# Designing a minibinder against ribosomal protein bS6

Our target is the small ribosomal subunit protein bS6 from Chloroflexota.

Target sequence: MREYEMTFIITPDLEQEQIDATIEEVQKLVVSQGGQVSKTDVWGRRRLAYPIRKKREGYYVVMQMQLPPEALKELDHSLKLNESILRYLIVRTDK

Starting binder: GELEKKLKEVYKELKKEYGDEAVKMVKMFRENRERLLPQILKIKTKEDLKGIILMFYAVYDKEFRENQ

Computed backbone of the complex, before any changes:
Amino acid sequence: MREYEMTFIITPDLEQEQIDATIEEVQKLVVSQGGQVSKTDVWGRRRLAYPIRKKREGYYVVMQMQLPPEALKELDHSLKLNESILRYLIVRTDK
Amino acid sequence: GELEKKLKEVYKELKKEYGDEAVKMVKMFRENRERLLPQILKIKTKEDLKGIILMFYAVYDKEFRENQ
């Protein structure tokens, strides 16, 4: 298990119920890969540093999570397929 | 190497688009390469690298985090 921080950006075109469902879906995805989510920080709507799919803002969510490193490939694949997620970034937070 | 070639190309684009801020963007990327390994291992194109650099800067720049 390694510690990671994931930031993902949800399209602003969704209603709040769909945004909440997307967050829950990502949490379940982490668990399905053998990981756990220790903290979820919802930053809310923020301007993007650059436009993504012509969007100038997005809904930012930051998760602290633990996963086996071998699970990252499948997590990455699943996140890429989610049309509600404009972009995501996974960084390692342990030594 | 191949990553460094892409980085030089991306830096030129970032410099054109963001001016001197591009220096900080690339510096932050280089200083945090080990933390970014999960993303770096997935880079196939310079566009992939550019997106990682911009998103990492947007999320982890101290000024940005404190003002949001």

Every structure and outcome here is an in silico prediction, computed rather than measured.

## Round 1: P38M

We begin with P38M in the binder's second helix, and computed binding goes up. Proline touches the target's Y4 and L72. Methionine keeps only L72, while binder L36 gains contact with target L89. Proline fits poorly within helices, so removing it may let this stretch settle against the target. This becomes the current lead.

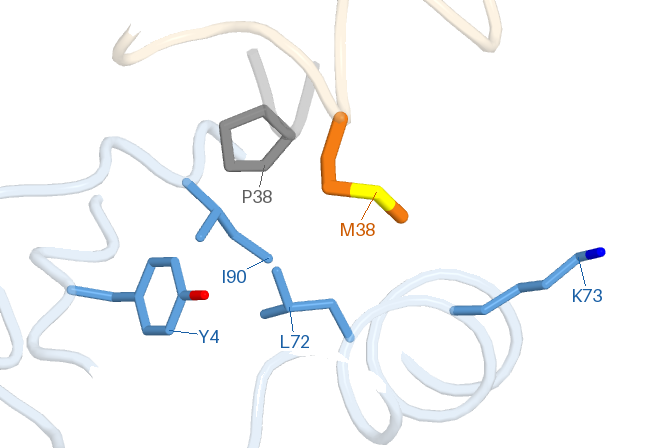
P38M near target Y4, L72, K73 and I90, with the old side chain gray, the new one orange and target residues blue. In every panel, a dashed line is a polar contact in that particular model; the text goes by what most predictions agree on, which may be fewer bonds.

## Round 2: R35Q/L36F/M38R/V59A

With R35Q/L36F/M38R/V59A, computed binding goes down sharply. In the lead, binder R35 hydrogen-bonds to the backbone of target R92, L36 and M38 meet target L89 and L72, and V59, in the third helix, meets target T7 and W43. The variant cannot be placed reliably, and we cannot blame any single swap.

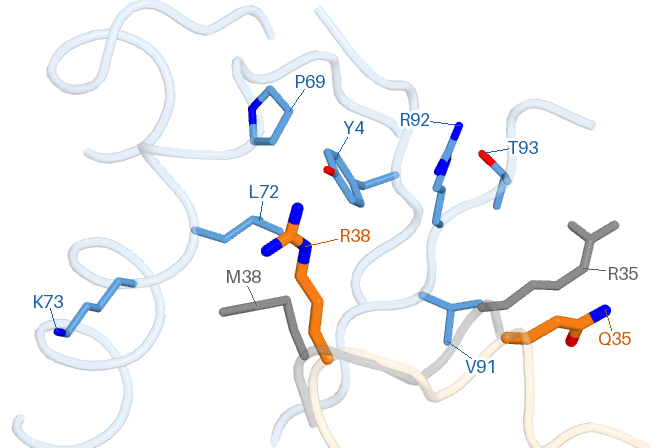
R35Q and M38R, with target Y4, P69, L72, K73, V91, R92 and T93.

## Round 3: E34K/R35Q/L36I/M38G

Next comes E34K/R35Q/L36I/M38G, all in the second helix, and it underperforms in silico. Binder Q35 keeps the backbone-to-backbone bond with target R92 but loses arginine's additional hydrogen bond and its contact with V91. Binder I36 only grazes the target, and K34 and G38 make no lasting contact. The losses are plausibly shared.

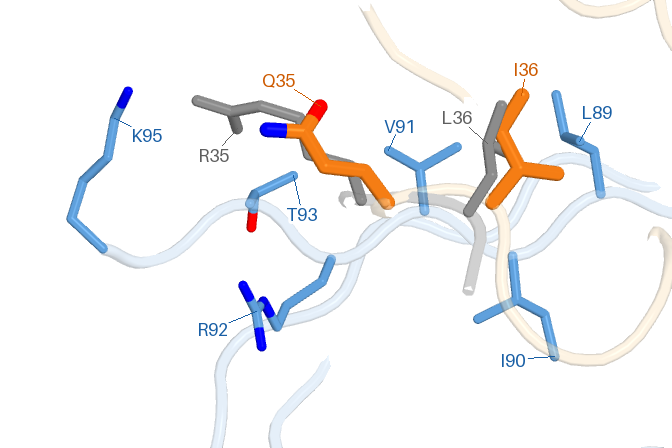
R35Q and L36I beside target L89, I90, V91, R92, T93 and K95.

## Round 4: E34D

E34D leaves computed binding essentially level. Either acid on the binder only brushes target R92, so side-chain length seems to matter little here. We keep E34.

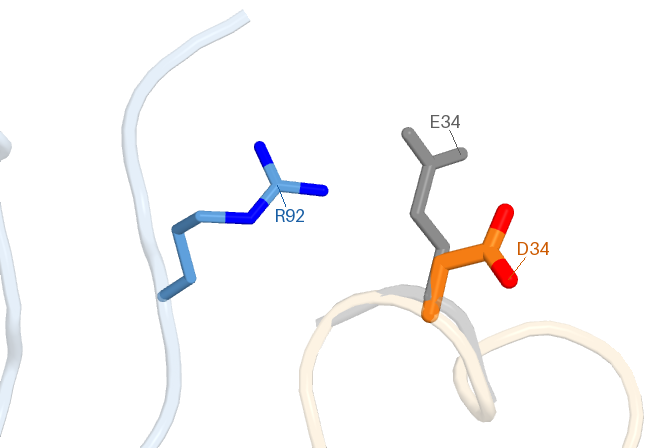
E34D beside target R92.

## Round 5: L36Y

When we try L36Y, computed binding goes down. Tyrosine touches target L89 just as leucine does, but binder Y60 loses target V91, and binder R65 comes close to the similarly charged target R46. The larger ring may be nudging the rest of the binder out of position.

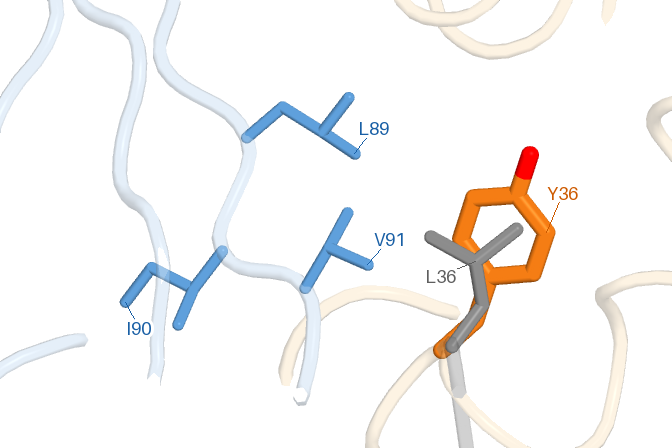
L36Y with target L89, I90 and V91.

## Round 6: L54F

L54F, in the third helix, underperforms the current lead in silico. Leucine rests against Y50 in a target loop, and phenylalanine touches both Y50 and A49. The contacts don't explain the drop, but they remind us that touching more of the target need not help.

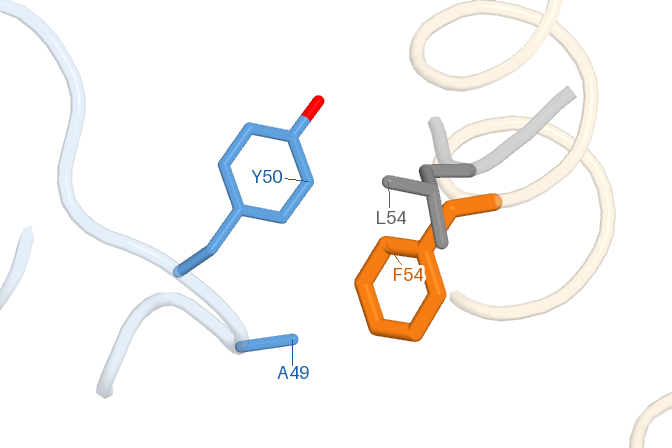
L54F with target A49 and Y50.

## Round 7: Q39M

Back in the second helix, Q39M outperforms the current lead in silico. Glutamine touches target L89, while methionine also reaches I90. A flexible, nonpolar side chain suits these hydrophobic strand residues, and engaging I90 may account for the gain. We carry M39 forward.

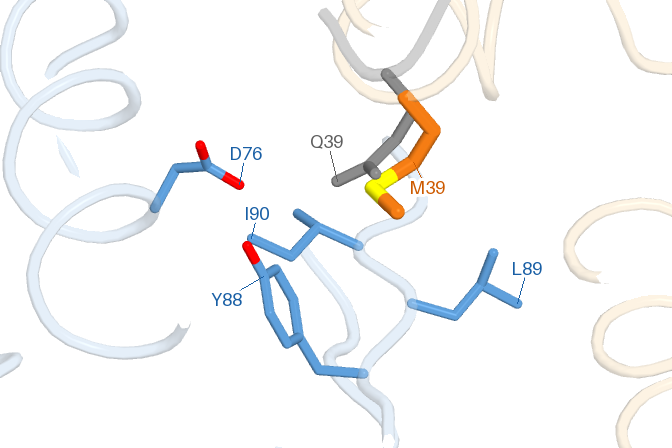
Q39M with target D76, Y88, L89 and I90.

## Round 8: L36F

Now we try L36F alone, and computed binding goes down steeply. Phenylalanine keeps target L89 and adds V91, and binder M38 gains target D76, but binder R35 loses its contact with V91. As with tyrosine, a ring here seems to displace a neighbor from V91, though that doesn't explain why this drop is larger.

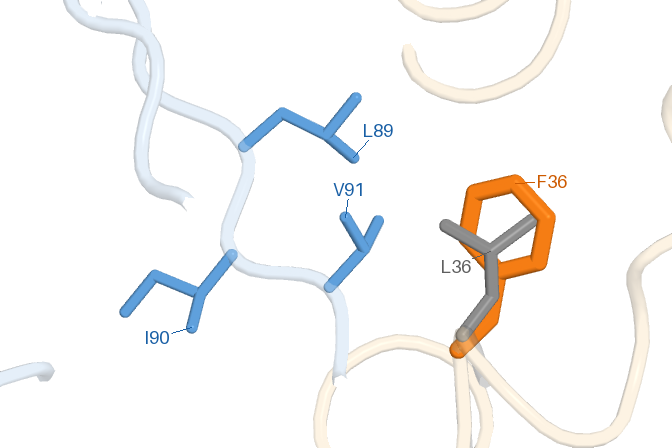
L36F with target L89, I90 and V91.

## Round 9: K42S

K42S, in the second helix, performs about like the current lead in silico. Lysine forms a salt bridge with D76 on a target helix, whereas serine only skims D76 and K80. Meanwhile, binder M38 picks up target D76, and binder M39 picks up target Y88. Either these compensate or the salt bridge contributes little. The lead stays unchanged.

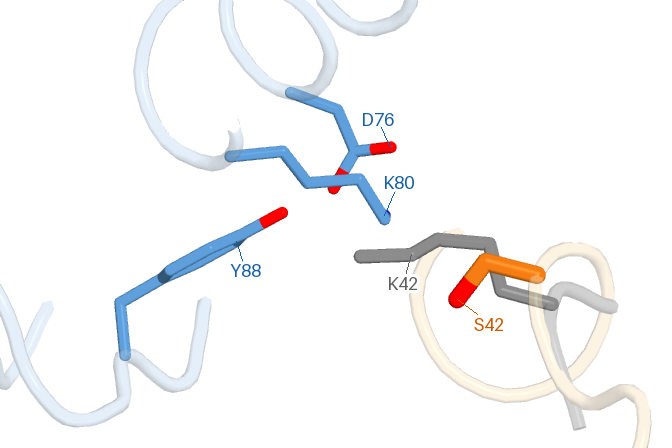
K42S with target D76, K80 and Y88.

## Round 10: M39E

Computed binding holds steady with M39E. Glutamate still lies against target L89, and it replaces methionine's nonpolar contact with I90 by a hydrogen bond to that residue's backbone. So there appear to be different, comparably good ways to engage I90. We retain methionine.

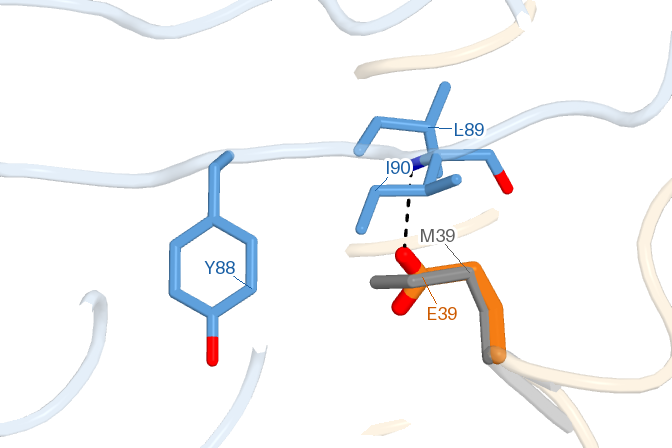
M39E with target Y88, L89 and I90.

## Round 11: Y11L/M38I/K42S/I52T

With Y11L/M38I/K42S/I52T, computed binding goes up. Binder I38 keeps methionine's contacts with target L72 and I90 and adds D76, while binder S42 hydrogen-bonds to D76 in place of the salt bridge. Position 11, in the first helix, stays off the interface, and position 52, in the third, remains marginal.

Elsewhere, binder M39 gains target Y88, and target L89 gains binder Y60 while losing binder L36. K42S alone was neutral, so the benefit probably needs at least one other swap, but we can't say which. The whole set enters the current lead.

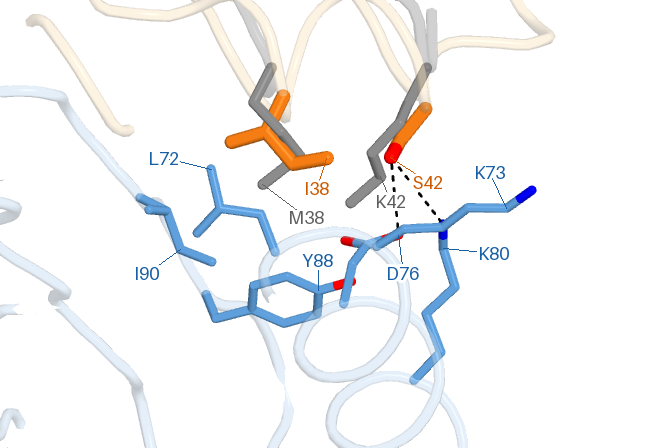
M38I and K42S with target L72, K73, D76, K80, Y88 and I90.

## Round 12: G51K

G51K, in the third helix, underperforms by a wide margin in silico. The binder's glycine makes a backbone hydrogen bond to target Y50, and with lysine there is no trustworthy bound arrangement. That close approach probably leaves little room for a long side chain.

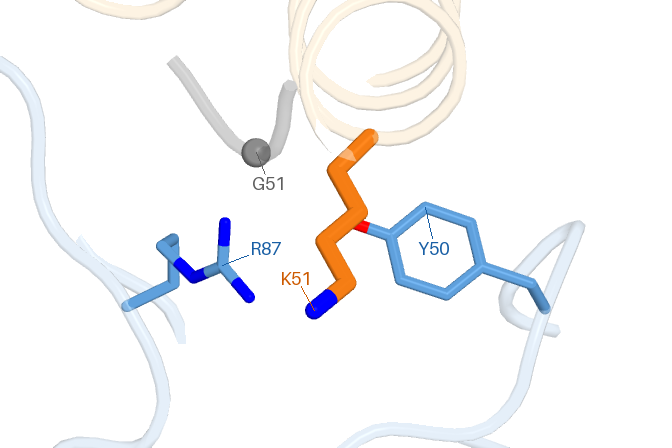
G51K with target Y50 and R87.

## Round 13: E34A/R35S/G51L/L54N

For E34A/R35S/G51L/L54N, computed binding goes far down. In the lead, binder E34 and R35 lie by target R92, and binder G51 and L54 hold target Y50. The variant's placement is too uncertain to read contacts from. Crowding at position 51 would fit the previous round, but any of these swaps could contribute.

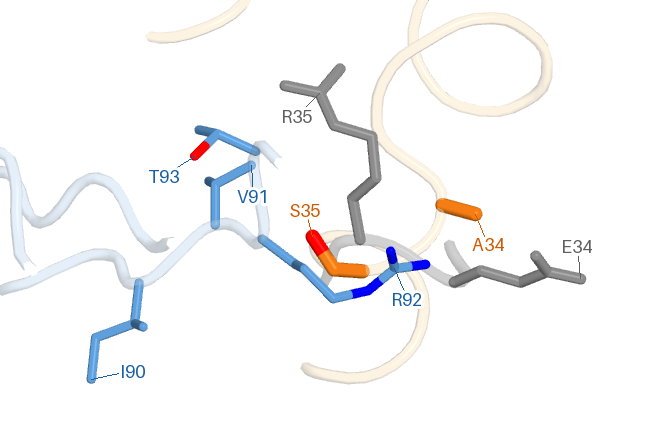
R35S and E34A, laid onto the earlier design's pose, with target I90, V91, R92 and T93.

## Round 14: K6L

K6L makes no real difference to computed binding. The position lies in the binder's first helix, and neither side chain has lasting contact with the target. We leave K6 in place.

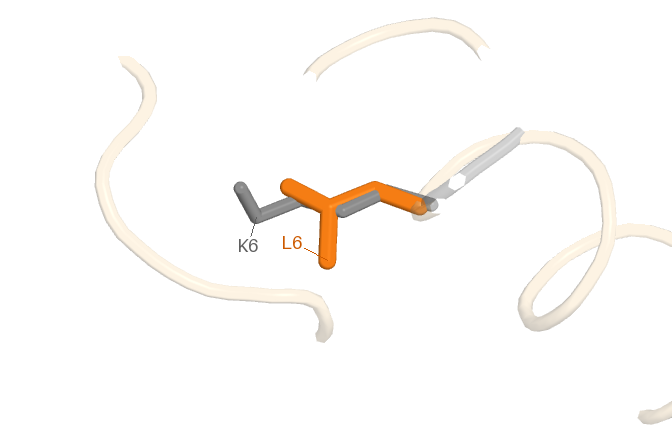
K6L, with no target residue close enough to be drawn.

## Round 15: M39W/L54W/M55V/Y60N

M39W/L54W/M55V/Y60N underperforms badly in silico. In the lead, binder M39, M55 and Y60 all converge on target L89, with Y60 also hydrogen-bonding to target E5, and binder L54 rests on target Y50. No dependable complex emerges for the variant. Adding bulky tryptophans while shrinking other side chains may spoil the fit, though we can't separate the effects.

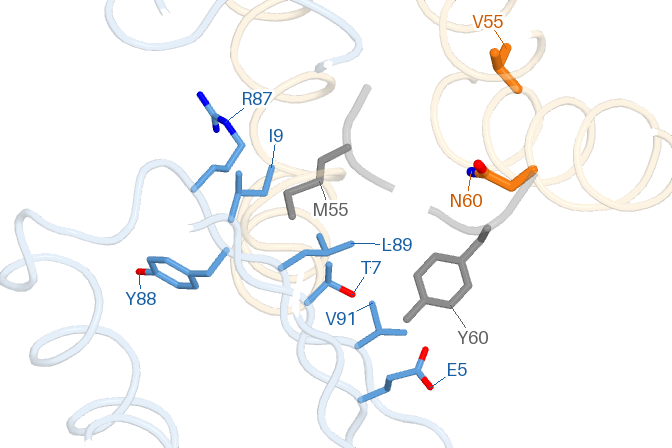
M55V and Y60N, laid onto the earlier design's pose, with target E5, T7, I9, R87, Y88, L89 and V91.

## Round 16: M55L

Computed binding is roughly unchanged by M55L, in the third helix. Methionine spans the target's strands at T7, I9, R87, Y88 and L89. Leucine keeps all but T7, and binder Y60 no longer nestles against target E5. A similarly sized nonpolar residue apparently does much the same job. M55 stays.

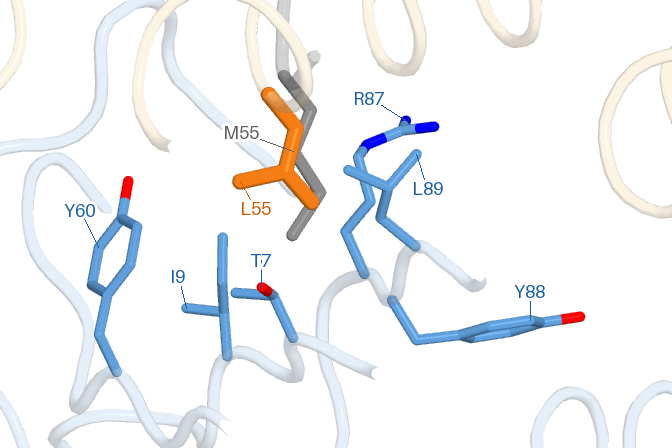
M55L with target T7, I9, Y60, R87, Y88 and L89.

## Round 17: R35K/M39E/Y60H/R65K

With R35K/M39E/Y60H/R65K, computed binding goes down heavily. Binder K35 keeps the backbone pairing with target R92, but loses arginine's extra hydrogen bond and its V91 contact, and sits near the positive target K95. Binder E39 disengages, and H60 keeps the bond to target E5 without tyrosine's nonpolar contacts. K65, in the fourth helix, still touches target W43.

Binder I38 also loses its partners, while L36 and L37 meet target L89 and I90, suggesting that the second helix shifts. M39E was tolerated in an earlier lead, and we can't single out a cause.

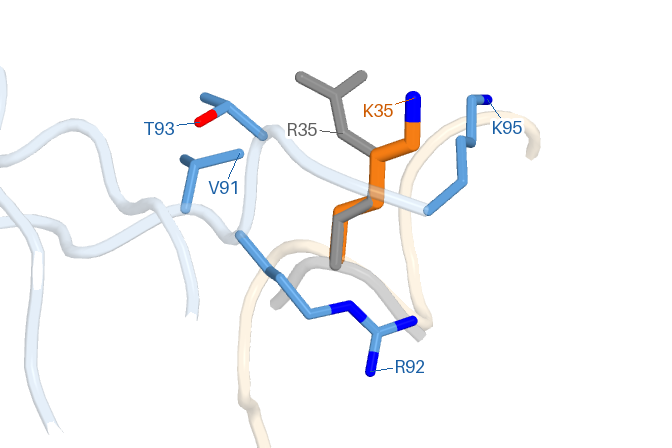
R35K with target V91, R92, T93 and K95.

## Round 18: I38L

I38L underperforms the current lead in silico. Both binder side chains touch target L72, D76 and I90, so the contacts offer no explanation. Isoleucine branches closer to the backbone and may simply fit this spot better.

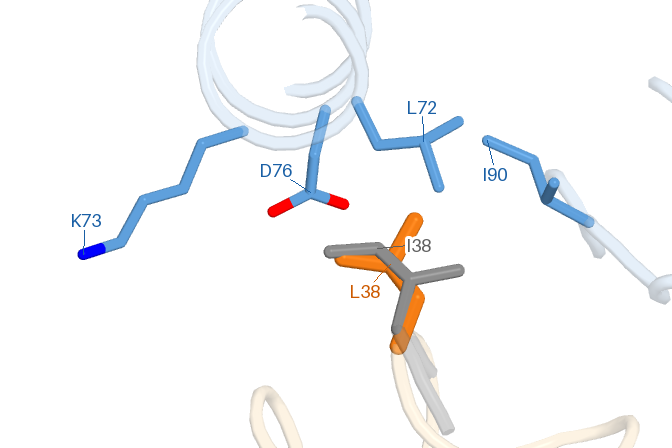
I38L with target L72, K73, D76 and I90.

## What this target wants

The best design overall comes from round 11 and differs from the start by Y11L/P38I/Q39M/K42S/I52T. Its computed binding is far above the starting binder's, and its interface is predicted with confidence.

Final binder: GELEKKLKEVLKELKKEYGDEAVKMVKMFRENRERLLIMILSIKTKEDLKGTILMFYAVYDKEFRENQ

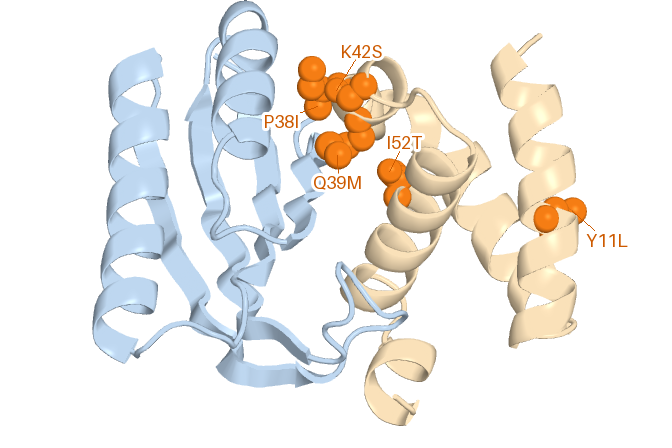
The final complex, with the target pale blue, the binder pale orange and side chains that differ from the start as orange spheres.

The predictions favor nonpolar cover over the target's strands around L89, I90 and V91, edged with hydrogen bonds. In the binder's second helix, that means isoleucine at 38, between target L72, D76 and I90, and a side chain at 39 that engages I90, either methionine or, in one background, glutamate. Binder R35 pairs with the backbone of target R92, and every variant replacing it loses ground, though always alongside other swaps. Serine at 42 serves target D76 without a salt bridge.

In the third helix, the predictions favor glycine at 51 and leucine at 54 against target Y50, and methionine or leucine at 55 across the strands. Binder F56 covers target L89 and V91, V59 meets T7 and W43, and Y60 combines nonpolar contact with a bond to E5. Binder Y18 bonds to the backbone of target A49, and binder R65 leans on target W43. None of these last residues, from F56 on, is tested alone.

What the predictions disfavor is aromatic bulk at binder positions 36 and 54, a long side chain at 51, and proline or leucine at 38.